The target was a UPF0033 domain-containing protein from Actinomycetes.

Target sequence: MSLPTEEPAEVLDCLGQRCPLPVIALARRLPQVPVGTVVRVLADDPAAAVDIPAWCRMRAQQYVGAASVDGAPAFDVRRVA

Starting minibinder: PHFSLRERIEMFRRSVEVATEFLEEILFNPELSDAERAQRVKDFEEMVELIRENGKEIHRMFLRFLSGEEDNQ

In silico complex, binder last:
């Protein structure tokens, strides 16, 4: 399995957190990284797979995609503004 | 508009539910440490902002639905 060409510069460990807490962590961190940076959210609440892309659309940010990191679900988001 | 609006309504509902639970713990749970309580206050405040943003978007989507704009749609 090949890694994304854009490695995440930041990883937010939200395993064990119920939504919307992973979305809150993402919303708090994303404005703090440079535009273009990929932030990876680790979250195992099934709702995160719906809520993180929805939040990206609401905030006009780029949902890069989902991944699995050592068996943990991961959601990659790029700051675009 | 049933899938995207539905998803936003669900996120809104979950946010309110969890925010309410955090508020109850902040106010009434004597077993929280000061650090745990402070973190929940921060999270509660951010959930309130998410609720506000999502509510505004739900309202905007509803107004577009009433005006027929969804459908160029």
């Amino acid at each position: 399995m090949s890694l994304p060409t854009e490695e995440p510069a930041e990883v937010l460990d939200c395993l064990g957190q119920r939504c919307p807490l992973p979305v809150i962590a993402l919303a708090r961190r994303l404005p703090q990284v440079p535009v273009g940076t990929v932030v990876r959210v680790l979250a195992d609440d099934p709702a995160a797979a719906v809520d993180i892309p929805a939040w990206c659309r609401m905030r006009a940010q780029q949902y890069v995609g989902a991944a699995s990191v050592d068996g943990a679900p991961a959601f990659d988001v790029r700051r675009v503004a | 508009p049933h899938f995207s609006l539905r998803e936003r309504i669900e996120m809104f509902r979950r946010s309110v539910e969890v925010a309410t639970e955090f508020l109850e713990e902040i106010l009434f749970n004597p077993e929280l440490s000061d650090a745990e309580r402070a973190q929940r206050v921060k999270d509660f405040e951010e959930m309130v902002e998410l609720i506000r943003e999502n509510g505004k978007e739900i309202h905007r989507m509803f107004l577009r639905f009433l005006s027929g704009e969804e459908d160029n749609q």

All structures and binding effects described here were predicted by computation, and none was measured.

The first trial made the substitution L50Q in the binder's second helix, where leucine rested against the target's P20 and V23. The variant underperformed the starting design in silico and could not be placed reliably on the target. A polar amide probably made a poor partner for those nonpolar side chains.

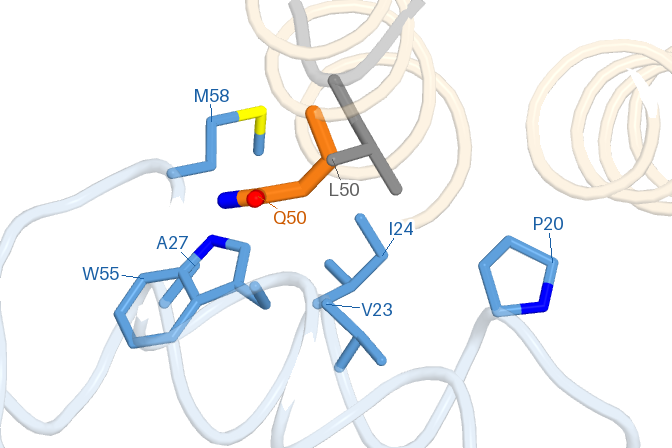
L50Q overlaid on the earlier pose near target P20 and V23, with the old side chain gray, the new one orange and target residues blue. In every panel, a dashed line is a polar contact in that particular model; the text goes by what most predictions agree on, which may be fewer bonds.

L50V put a smaller hydrophobic residue in place of the same leucine, beside target P20 and V23. The calculation disfavored it, and no dependable binding arrangement emerged. Greasiness alone seemed insufficient: valine has less reach than leucine and is less comfortable in a helix.

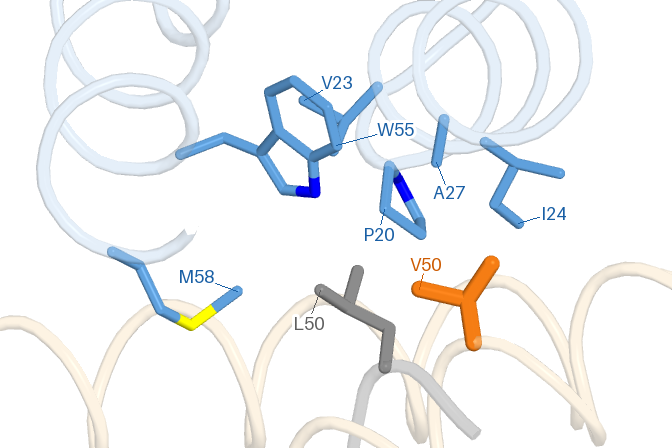
L50V with target P20, V23 and W55.

In the binder's first helix, F22T removed an aromatic ring that lay against target L21. Predicted binding was about the same, and the starting design remained the running best. T22 made no consistent contact with the target, suggesting that the ring's contact was dispensable.

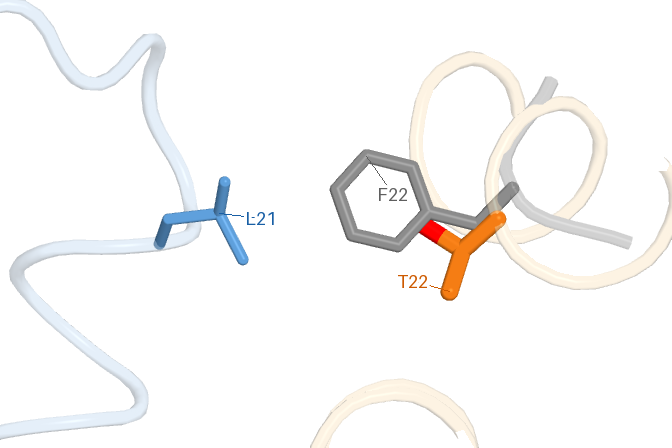
F22T beside target L21.

D43P changed a second-helix aspartate that touched target L21 and formed a salt bridge with target R28. This was a poorer predicted binder, with an uncertain position on the target. Proline lacks both the negative charge and the backbone hydrogen that helps hold a helix together, and either loss could have mattered.

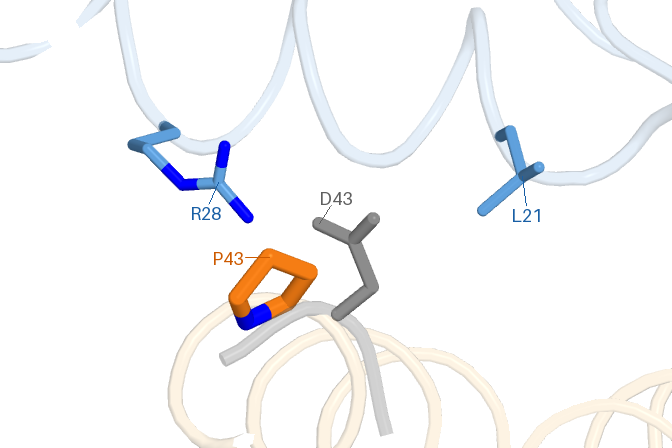
D43P overlaid on the earlier pose, with target L21 and R28.

With F22N, asparagine replaced the binder's ring next to target L21. The variant underperformed in silico, and its interface could not be modelled with confidence. Since threonine had been tolerated, the cause may have been less the missing ring than asparagine's lack of nonpolar surface.

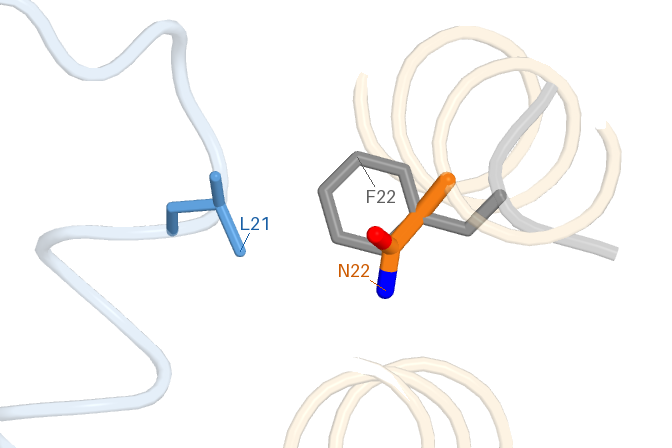
F22N next to target L21.

R14N replaced a first-helix arginine that leaned on target A47 and paired with the charge of target D51. The result was expected to be a weaker binder. No convincing complex was found, plausibly because short, neutral asparagine could supply neither the reach nor the salt bridge.

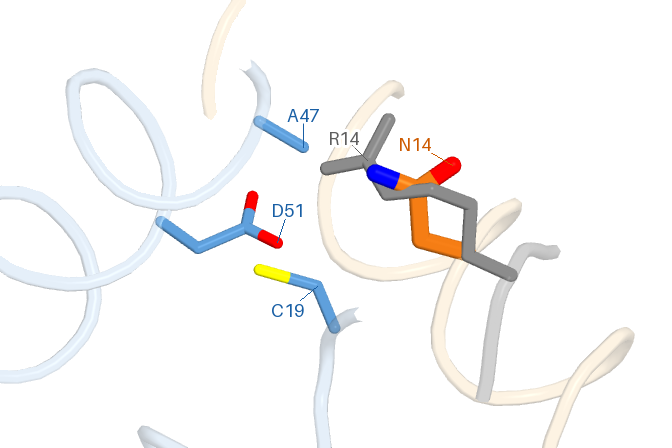
R14N with target C19, A47 and D51.

The next trial, M47L, altered a second-helix methionine nestled against the target's P20, L21 and I24. The calculation rated it level with the running best, and it was not carried forward. L47 touched only I24, while binder V18 gained contact with target L21 and binder R14 lost contact with target A47. These adjustments may have roughly cancelled out.

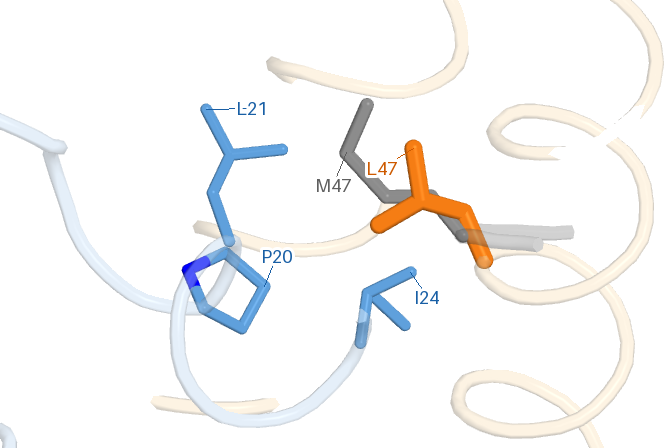
M47L among target P20, L21 and I24.

L50S exchanged the binder's leucine over target P20 and V23 for serine. It was a poorer predicted binder, without a well-defined placement. Taken with glutamine and valine, the result suggested that this position needed both leucine's size and its hydrophobic character.

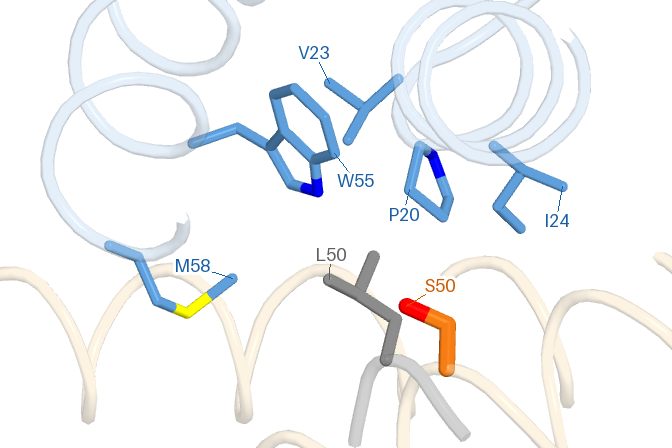
L50S near target P20, V23 and W55.

E21F put an aromatic ring where a first-helix glutamate had formed a salt bridge with target R18. The substitution was disfavored by the calculation, which left the binding geometry unresolved. A ring can stack against arginine, but here that apparently could not replace the attraction between opposite charges.

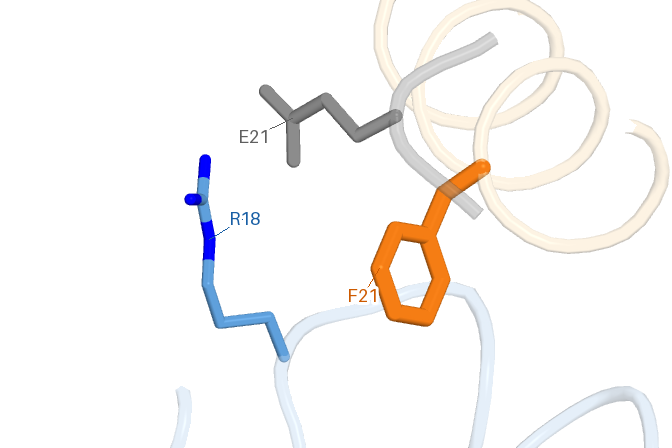
E21F beside target R18.

E21Q turned the same glutamate, the partner of target R18, into its neutral amide. This variant also underperformed in silico and yielded no trustworthy complex. Because glutamine keeps nearly the same shape, the negative charge was the likely missing ingredient in both substitutions.

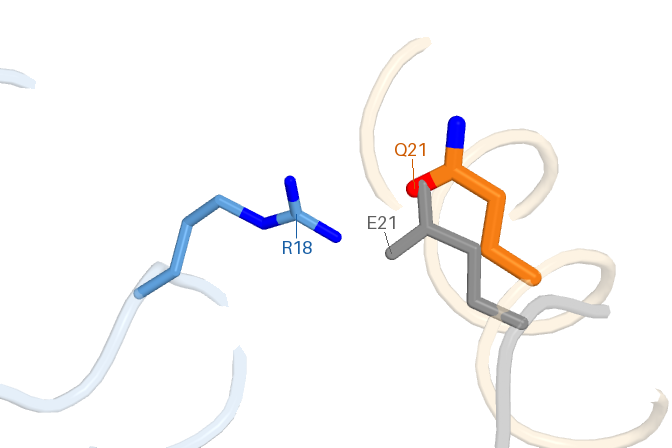
E21Q overlaid on the earlier pose, with target R18.

D43W introduced tryptophan at the binder aspartate that met target L21 and R28. Weaker binding was predicted, and the new contacts could not be assigned reliably. Tryptophan's bulk may have interfered, but the simplest explanation shared with proline was the loss of the salt bridge to R28.

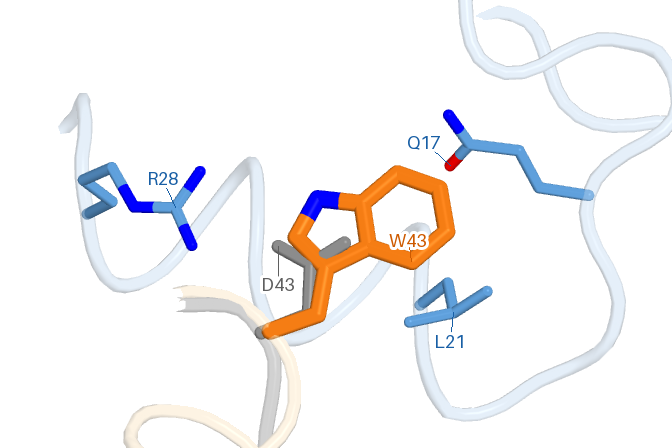
D43W overlaid on the earlier pose, near target Q17, L21 and R28.

R14Q placed glutamine at the binder arginine that reached target A47 and D51. The calculation disfavored it and settled on no clear binding mode. Glutamine is longer than asparagine and better suited to helices, so their shared outcome pointed toward the lost positive charge, or arginine's still greater reach.

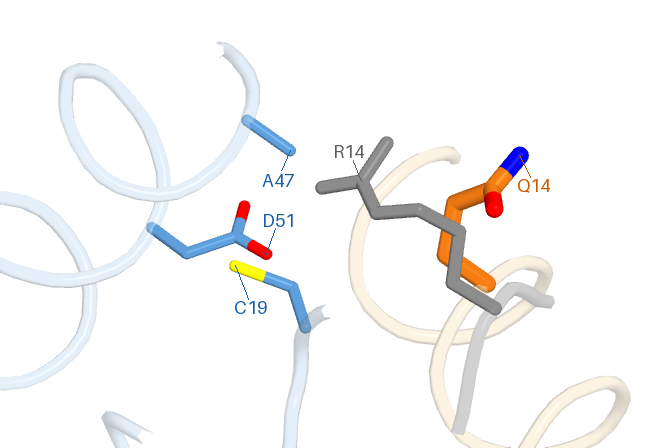
R14Q overlaid on the earlier pose, near target C19, A47 and D51.

F22E swapped the binder's ring against target L21 for a carboxylate. The variant was expected to be a weaker binder, and its placement was doubtful. Of the replacements here, only threonine had a methyl group, hinting that the site tolerated a partly nonpolar residue better than a strongly polar one.

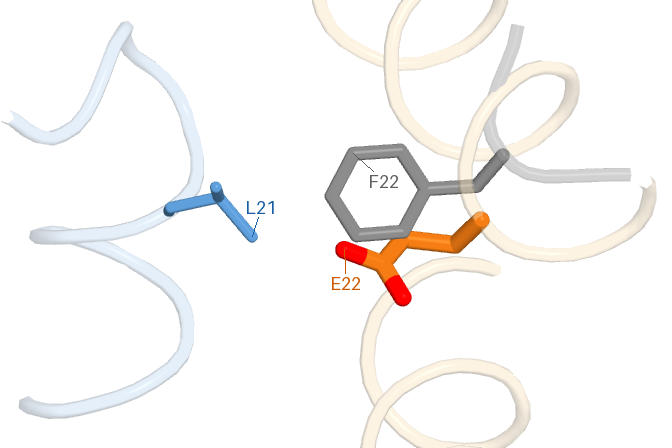
F22E alongside target L21.

V18T replaced a methyl group with a hydroxyl on a first-helix valine that touched target P20. It outperformed the starting design in silico by a wide margin and became the running best. Binder T18 kept the P20 contact and added a hydrogen bond to target R18.

The binder also shifted: its P1 met target A49, and its F3 and R8 met target V50. Meanwhile, binder E7, M11 and R14 lost their packing against target V50, D51 and A47, respectively. Threonine probably helped by adding a polar interaction while preserving valine's shape, though the rearrangement may also have contributed.

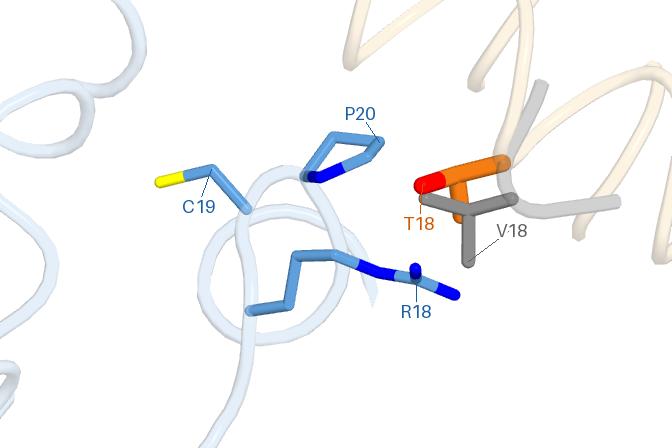
V18T with target R18, C19 and P20.

On that new background, S15R lengthened a first-helix serine that only grazed target P20. This was a better predicted binder, so the running best now carried both substitutions. R15 lay against target C19 and D51 and formed a salt bridge with the latter, while binder F3 gained contact with target P46. Arginine's length and charge likely let it engage an acidic group that serine could not reach.

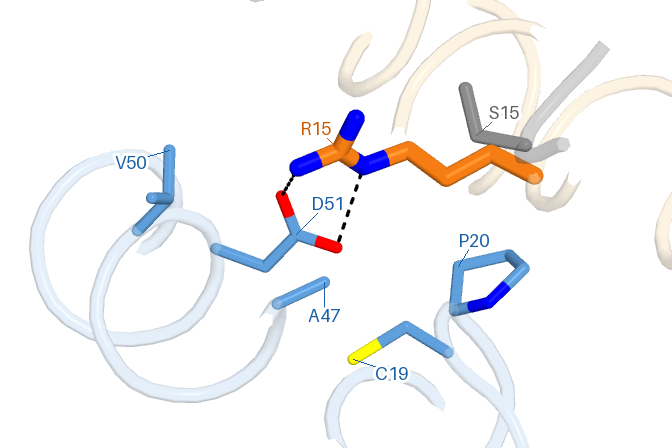
S15R near target C19, P20 and D51.

E49R reversed the charge of a second-helix glutamate that, in the running best, touched target M58 and formed a salt bridge with target R59. Predicted binding hardly changed, and the substitution was not kept. R49 still touched M58 but sat near the like charge of R59, and binder E46 lost contact with target A27. The contacts did not explain why this cost so little.

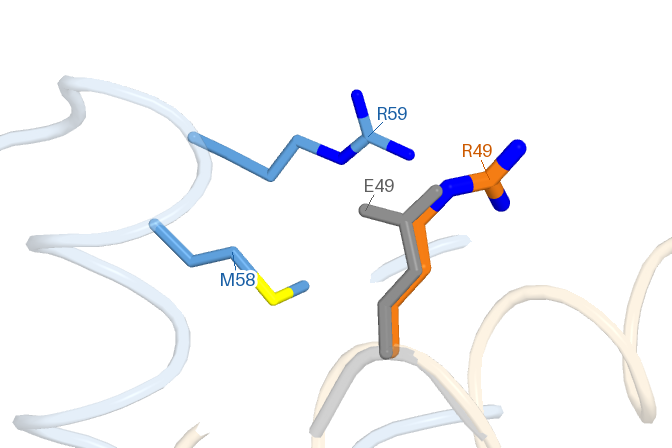
E49R with target M58 and R59.

E53D shortened a second-helix glutamate that rested on target M58. The calculation showed no real preference, leaving the running best unchanged. D53 retained that contact and gained a salt bridge with target R57, but binder E49 and L50 lost their packing against target M58 and W55, respectively. The gain and losses may have offset each other.

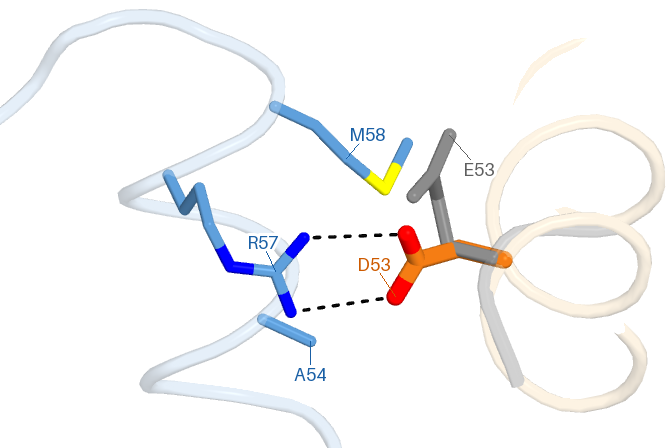
E53D near target A54, R57 and M58.

The best design overall combined V18T and S15R and was a far better predicted binder than the start, with a confidently modelled interface.

Final sequence: PHFSLRERIEMFRRRVETATEFLEEILFNPELSDAERAQRVKDFEEMVELIRENGKEIHRMFLRFLSGEEDNQ

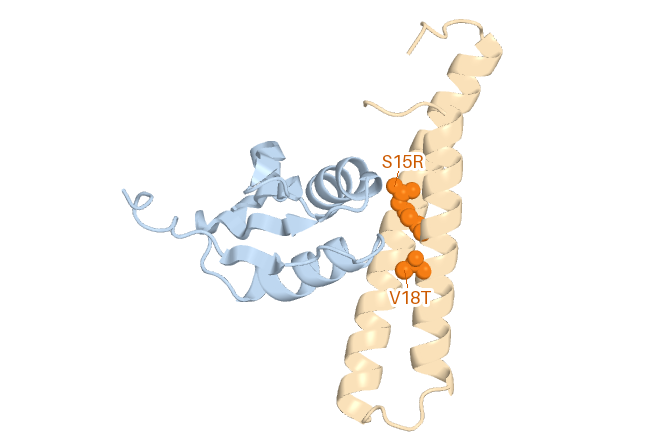
The final complex, with the target pale blue, the binder pale orange and the side chains changed by S15R and V18T as orange spheres.

Against this target, the predictions favored a hydrophobic center bordered by well-placed polar groups. On the binder's first helix, they preferred threonine at 18 and arginine at 15, the latter paired with target D51. In the final model, T18 lay against target C19, P20 and L21 without its earlier hydrogen bond, so its fit may have mattered as much as that bond. On the second helix, they favored leucine at 50, which ended up against target V23, D51 and W55, and accepted methionine or leucine at 47, beside target I24.

The calculation also preferred aspartate at binder position 43, opposite target R28. Binder R14 and E21 were worth keeping in the starting design, although neither salt bridge appeared in the final model. Positions 49 and 53 each tolerated the substitution tried, and position 22 accepted threonine. The predicted changes to avoid were a smaller or polar residue at 50, asparagine or glutamate at 22, proline or tryptophan at 43 and, at least in the starting pose, removing the charge at 14 or 21.